Interviewer: What surface does this minibinder cover on its target, an amidohydrolase-related domain-containing protein from the Terrabacteria group?

The target sequence is: MLDRTDLPGSCPVPAHLTTLGVSPRPATPLLRTPHFLHLVLAGVFDRYPDLQLVLGHWGEMVPFYLERIEEALPQRITHLDRPVGDYFRENVHITPSGMFNQAQLRFCVETVGVDRIMFSVDYPMLGNDGARAFLREADLPPLAMEKIAHLNAERLLGLPG

The starting binder is: MHFILVLKSSGDPPRRLVLVARDPSGEPVALLVLPRDRRMPEEDLELIARDFASSDGRIFRRS

Co-folded model of the target and the binder:
Amino acid sequence: MLDRTDLPGSCPVPAHLTTLGVSPRPATPLLRTPHFLHLVLAGVFDRYPDLQLVLGHWGEMVPFYLERIEEALPQRITHLDRPVGDYFRENVHITPSGMFNQAQLRFCVETVGVDRIMFSVDYPMLGNDGARAFLREADLPPLAMEKIAHLNAERLLGLPG
Amino acid sequence: MHFILVLKSSGDPPRRLVLVARDPSGEPVALLVLPRDRRMPEEDLELIARDFASSDGRIFRRS
Repeated sequence: MLDRTDLPGSCPVPAHLTTLGVSPRPATPLLRTPHFLHLVLAGVFDRYPDLQLVLGHWGEMVPFYLERIEEALPQRITHLDRPVGDYFRENVHITPSGMFNQAQLRFCVETVGVDRIMFSVDYPMLGNDGARAFLREADLPPLAMEKIAHLNAERLLGLPG
Repeated sequence: MHFILVLKSSGDPPRRLVLVARDPSGEPVALLVLPRDRRMPEEDLELIARDFASSDGRIFRRS
């Protein structure tokens, strides 16, 4: 089924938040607002609290900046139902999207936890040996490797195990 | 050929609705996963689709 979602435009951000530099129009590629923040600040996860977002590229680098984001966007400013960091911890899973760097994996395991990391394969995409070799080299406990390799995705998507 | 299985086609009734967001080159950049019986109005789908680089609206539902 195809949806009519080809309309141009950007995710609306409440006016009181645009002065904080939250904008869909990046000034440079290194200053883009993550998609996660646009959806959070638009209230999408308040309207759909059971919506789960799977983000590539280790979560658009949000785990690296999450503490700063929480400091910059406290709940008294956003007027959201939850603190901004809680949406990332509760409504998001992250994938490497081919970024096979062991230090990045270790950082994400420590910051968001094994239960929120999965190897993402879009429906027409297939995994490959590079991804399996990367995970084997991670030196993780066997259960953590199984969670990242398939158990988290099977749980999230309701697939038979 | 070796694969890491991440997604499977549904055999029994799936319990999730899955939408795939793609960039203009067609590469998947995000998945949105909801319980199967949860509906999302068109305006919210449009909001979400515009936010991703694939603003071409290729969000495909899985049942």

Designer: It covers an exposed strand and the helices and loops around it. The binder's third strand pairs with the backbone of target Gln52 and Val54, while its helix lies against target His35, His38, Leu39, Arg47 and Tyr48. All structures and binding effects here come from computation, not measurement.

Interviewer: Each variant is compared with the best design so far, the template. What does the swap F52L do to the starting binder?

Designer: Predicted binding is reduced, so the template stays. Phe52, in the binder's helix, rests against target His35 and Leu39. Leucine reaches the same residues, but the binder shifts. The broad aromatic ring may cover this patch better than a smaller, branched side chain.

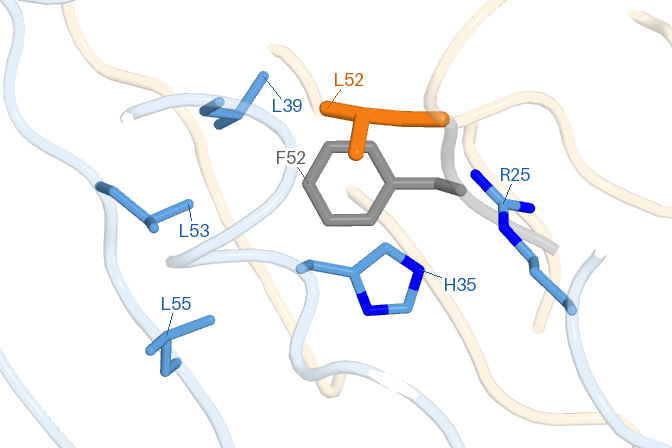
F52L beside target His35 and Leu39, with the old side chain in gray, the new one in orange and target residues in blue. Throughout, dashed lines are the polar contacts of just the one model drawn; a bond that most other predictions lack is treated as absent in the text.

Interviewer: What about its neighbor, with D51Q?

Designer: Predicted binding is improved, and this variant becomes the template. Binder Asp51 hydrogen-bonds to target His35 and His38 and touches Cys11. Glutamine gives up those bonds and lies against target His38, Leu39 and Ala42. The binder moves, bringing its Leu47 and Ile48 onto target Val44 while losing contact with target Pro12 and Asp122. A longer, uncharged side chain plausibly suits this partly nonpolar helix face.

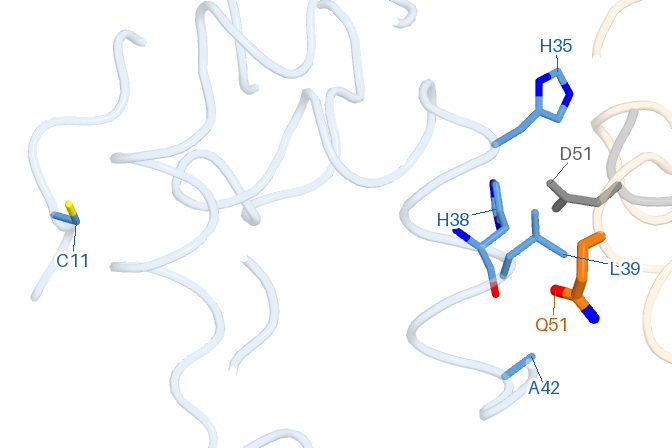
D51Q with target Cys11, His35, His38, Leu39 and Ala42.

Interviewer: With Gln51 in place, how does R36H fare?

Designer: Predicted binding is essentially unchanged, and the template keeps arginine. This binder loop position trades a salt bridge with target Asp50 for a hydrogen bond to the same residue. Either polar contact appears to serve.

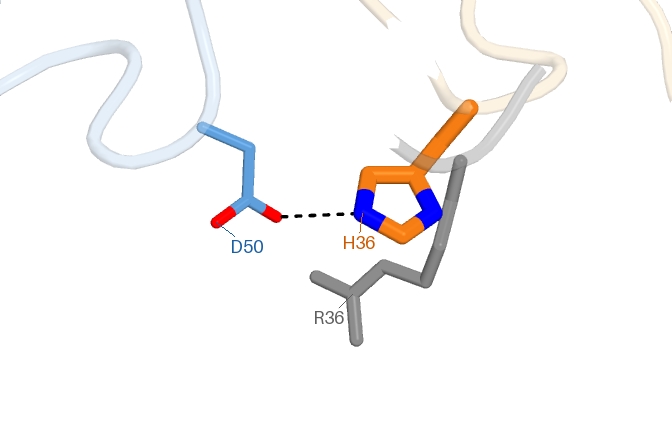
R36H near target Asp50, with the old binder laid onto the new pose.

Interviewer: And L34F, in the same loop?

Designer: The predicted effect is negative. Binder Leu34 nestles against target Tyr48, Asp50 and Leu51. Phenylalanine keeps Tyr48 and Leu51 but loses Asp50 as the binder shifts, suggesting that the bulkier ring fits this spot less comfortably.

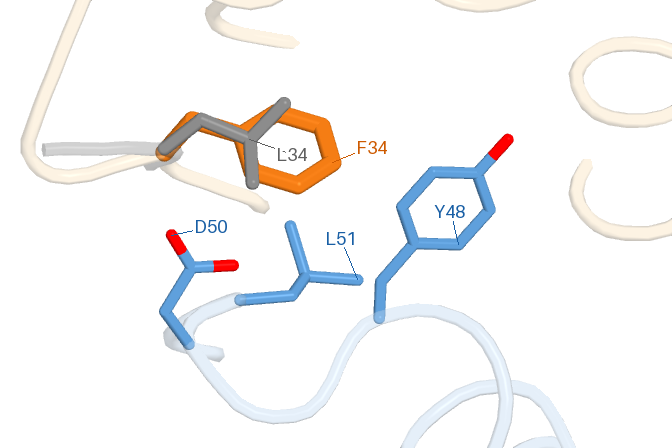
L34F with target Tyr48, Asp50 and Leu51, the old binder overlaid on the new pose.

Interviewer: What happens with L47E in the binder's helix?

Designer: Predicted binding is greatly reduced. Leucine's nonpolar contact with target Val44 gives way to a salt bridge with target Arg47. The binder also repositions, and its Gln51 comes off target His38 and Leu39. The new charge pair apparently cannot repay the lost packing between the helices.

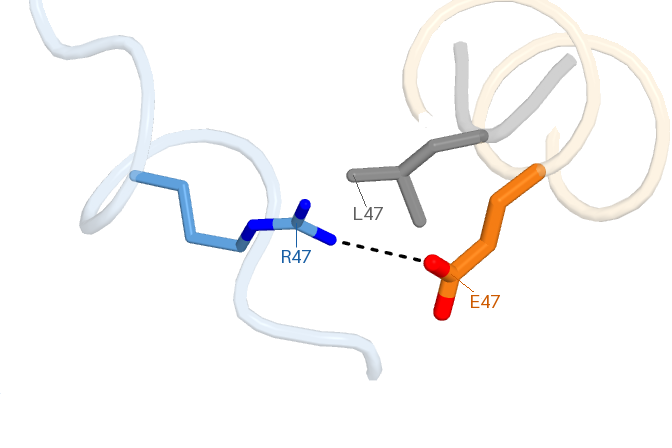
L47E and target Arg47, with the old binder superimposed on the new pose.

Interviewer: How does F52L behave on the template that carries Gln51?

Designer: Again, predicted binding is reduced. Leucine still meets target His35 and Leu39, but binder Leu47 slips off target Val44. Seeing the same outcome in both backgrounds strengthens the case for the ring.

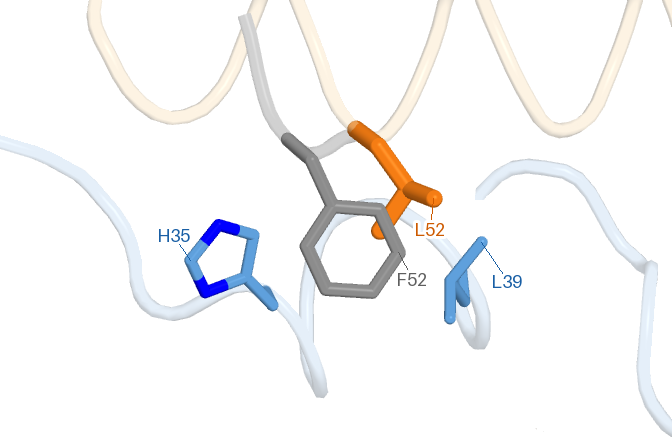
F52L against target His35 and Leu39, the old binder laid onto the new pose.

Interviewer: And threonine there, F52T?

Designer: That has a strongly negative predicted effect. Threonine also touches target His35 and Leu39, while binder Gln51 loses its contact with that leucine. The order of phenylalanine, then leucine, then threonine suggests that this site rewards a large nonpolar surface. Reaching the same partners need not mean covering them equally well.

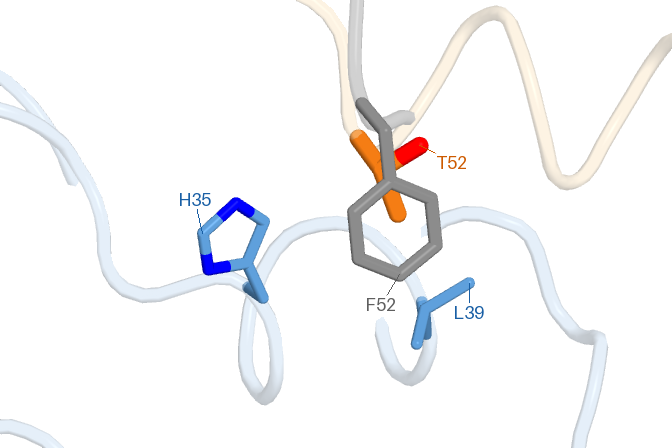
F52T beside target His35 and Leu39.

Interviewer: What does L32H do in the binder's third strand?

Designer: It sharply reduces predicted binding. Binder Leu32 sits among target Leu39, Leu51 and Leu53. With histidine, the binder cannot be placed reliably, so its new contacts are unknown. A likely explanation is that a polar ring loses its water in this cluster of leucines and finds little to hydrogen-bond with.

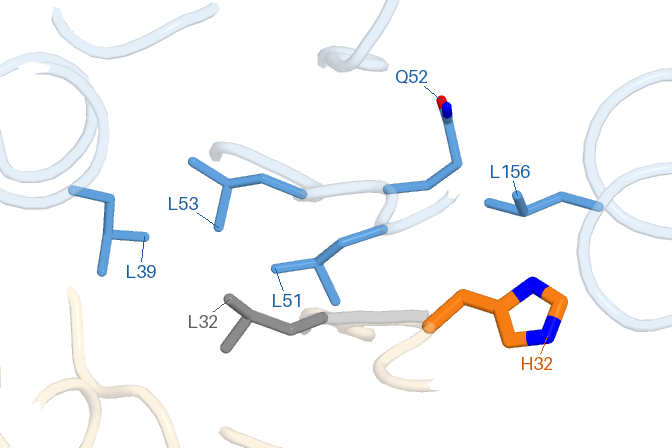
L32H with target Leu39, Leu51 and Leu53.

Interviewer: What about R16F, in the second strand?

Designer: Predicted binding is reduced. Binder Arg16 leans on target Leu157 and hydrogen-bonds to the backbone of target Arg155 and Leu156. Phenylalanine preserves the Leu157 contact but cannot donate those bonds. Backbone carbonyls are often exposed at the end of a helix, which may be why arginine suits this place.

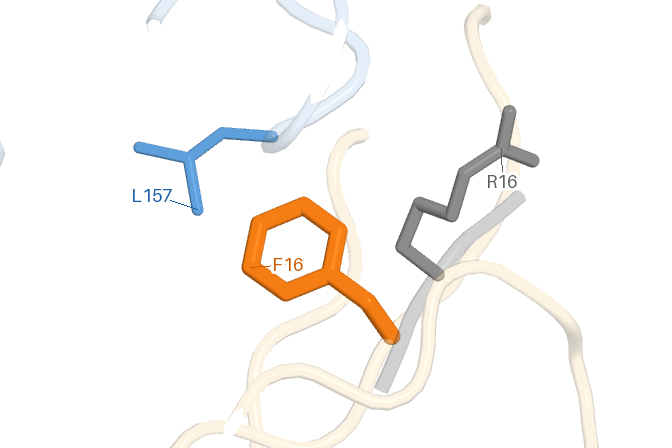
R16F next to target Leu157, with the old binder overlaid on the new pose.

Interviewer: How does A30E turn out?

Designer: The predicted effect is large and negative. Binder Ala30, in the third strand, only grazes target Leu53, Val54 and Leu55, and the glutamate variant yields no trustworthy arrangement of the complex. There is probably little room for a long, charged side chain so near the paired strands. Light contact does not guarantee that a position is free to change.

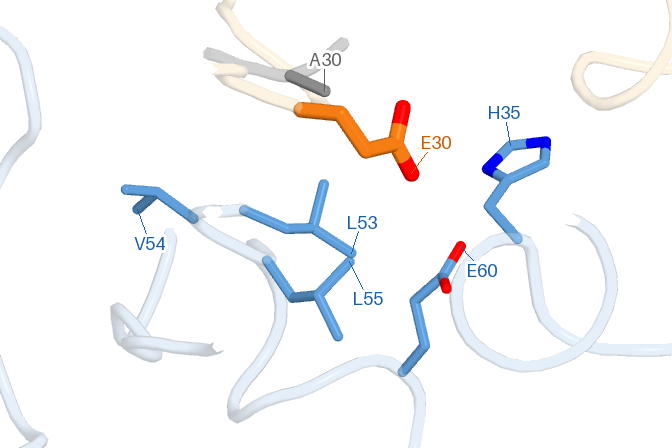
A30E among target His35, Leu53, Val54, Leu55 and Glu60.

Interviewer: Back in the helix, what comes of D44Y?

Designer: Predicted binding is much reduced. Binder Asp44 forms a salt bridge with target Arg47 and a hydrogen bond with target Tyr48. Tyrosine lies against both, and against target Val44, but makes neither polar interaction, and the nearby binder loop rearranges its contacts. Added bulk seems a poor substitute for a well-matched carboxylate.

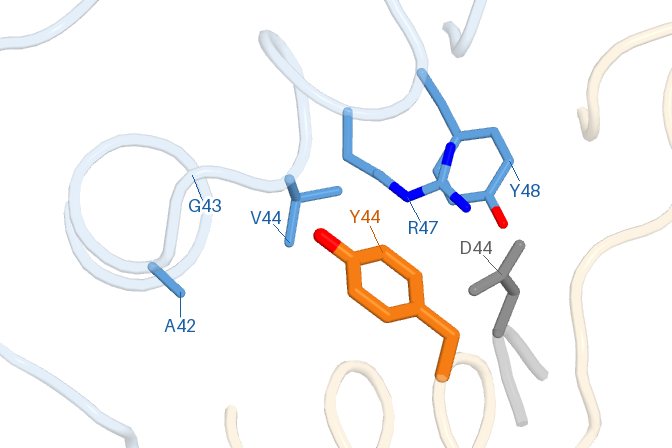
D44Y with target Val44, Arg47 and Tyr48.

Interviewer: And L31M, in the third strand?

Designer: The predicted effect is positive, so Met31 joins Gln51 in the template. Like leucine, methionine pairs with the backbone of target Val54 and touches target Val54 and Val121. The differences lie elsewhere: binder Arg22 regains its salt bridge with target Asp122, binder Pro28 returns to that aspartate, and binder Phe3 meets target His35. Binder Leu34 and Pro35 give up some contacts. Perhaps the flexible, unbranched side chain lets the binder settle more favorably.

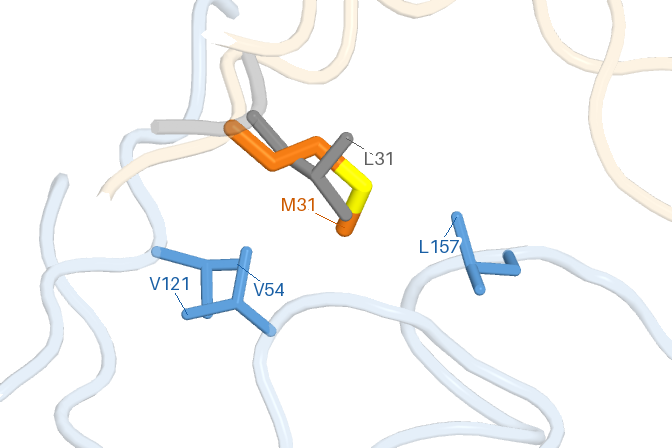
L31M beside target Val54, Val121 and Leu157.

Interviewer: On that template, what does V29I do?

Designer: It reduces predicted binding. Valine and isoleucine at this binder strand position make the same backbone hydrogen bond with target Gly56, so the contacts leave the loss unexplained.

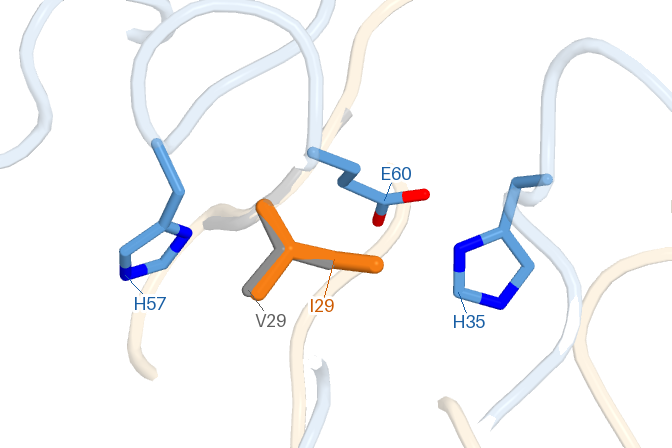
V29I with target His35, His57 and Glu60.

Interviewer: And the same swap farther along the strand, V33I?

Designer: Predicted binding stays about level, and valine remains in the template. Both residues pair with the backbone of target Gln52 and rest on target Leu156 and Leu157. Isoleucine also presses against that glutamine, so the extra carbon seems to fit without bringing a clear benefit.

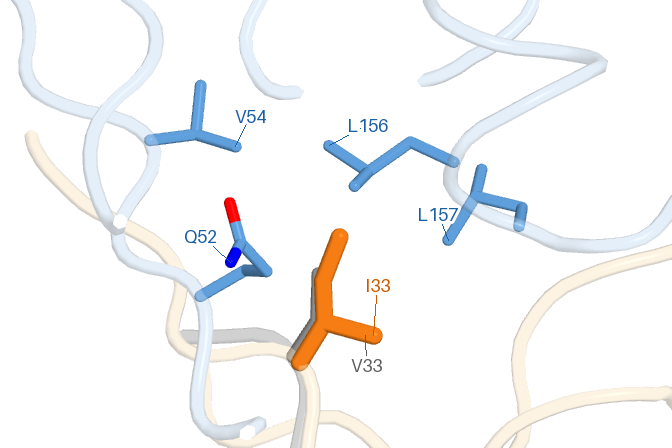
V33I among target Gln52, Val54, Leu156 and Leu157.

Interviewer: What follows from reversing a charge with E27R?

Designer: A large reduction in predicted binding. Binder Glu27 lies in a loop with no lasting hold on the target. Arginine reaches target Met125, but the binder shifts: its Phe3 leaves target His35, and its Arg38 loses a hydrogen bond to the backbone of target Arg47. Other loop contacts return, so the size of the loss is only partly explained. The changed charge may contribute.

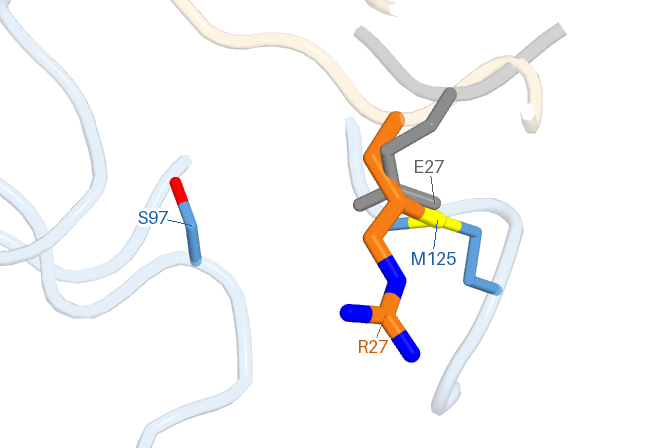
E27R near target Ser97 and Met125.

Interviewer: How about S54I, in the loop after the binder's helix?

Designer: Its predicted effect is negative. Serine has no consistent partner on the target, whereas isoleucine touches target His38, and the shifted binder brings its Ser10 onto target Leu157. These gains do not account for the outcome, a reminder that a new contact need not be a favorable one.

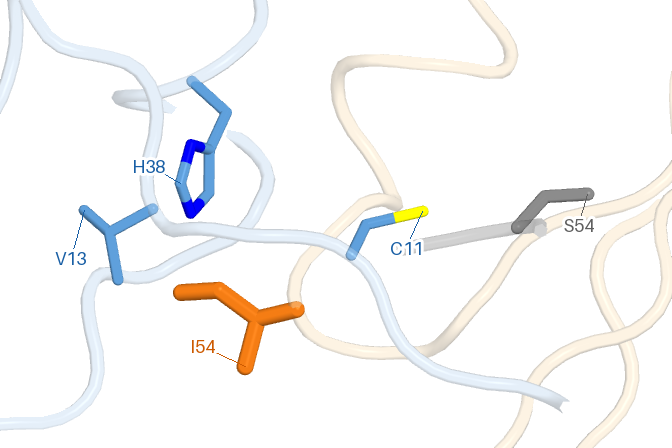
S54I with target Cys11, Val13 and His38, the old binder superimposed on the new pose.

Interviewer: What does I48V do within the helix?

Designer: Predicted binding is reduced. Binder Ile48 reaches target Leu39, while the shorter valine meets target Val44 instead. Binder Phe52 also loses target Leu39, although binder Leu32 picks it up. Isoleucine's extra reach may help seat the helix over that leucine.

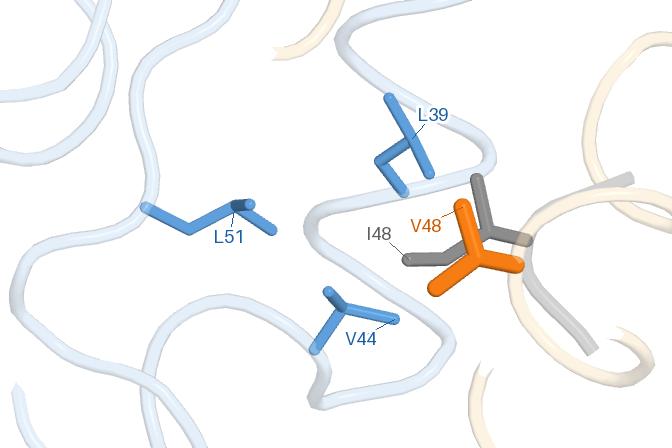
I48V beside target Leu39, Val44 and Leu51.

Interviewer: Which design comes out best overall?

Designer: The one carrying D51Q/L31M. Its predicted binding is greatly improved over the start, and its interface is modelled with confidence.

Its sequence is: MHFILVLKSSGDPPRRLVLVARDPSGEPVAMLVLPRDRRMPEEDLELIARQFASSDGRIFRRS

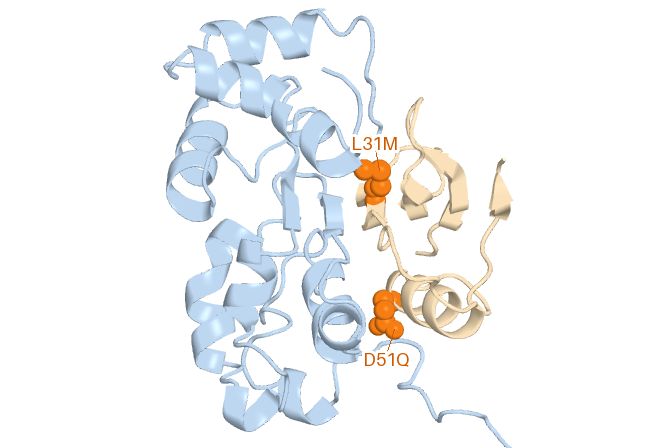
The whole final complex, with the target in pale blue, the binder in pale orange and the D51Q/L31M side chains as orange spheres.

Interviewer: So what does this target want from a binder?

Designer: The predictions favor a binder strand paired with the backbone of target Gln52, Val54 and Gly56, carrying nonpolar side chains of suitable size. On the binder, that means valine at 29, a small alanine at 30, methionine over leucine at 31, leucine at 32, and valine or isoleucine at 33.

In the binder's helix, they favor nonpolar Leu47 and Ile48 against target Val44 and Leu39, neutral Gln51 across target His38, Leu39 and Ala42, and the large ring of Phe52 over target His35 and Leu39. Around that core they favor matched polar groups: binder Asp44 for target Arg47 and Tyr48, and binder Arg16 for the backbone at target Leu156.

They weigh against polar or charged replacements at binder positions 30, 32 and 47, smaller side chains at 48 and 52, and aromatic rings at 16, 34 and 44. They also disfavor arginine at 27 and isoleucine at 54, where reaching the target from a loop comes with weaker predicted binding.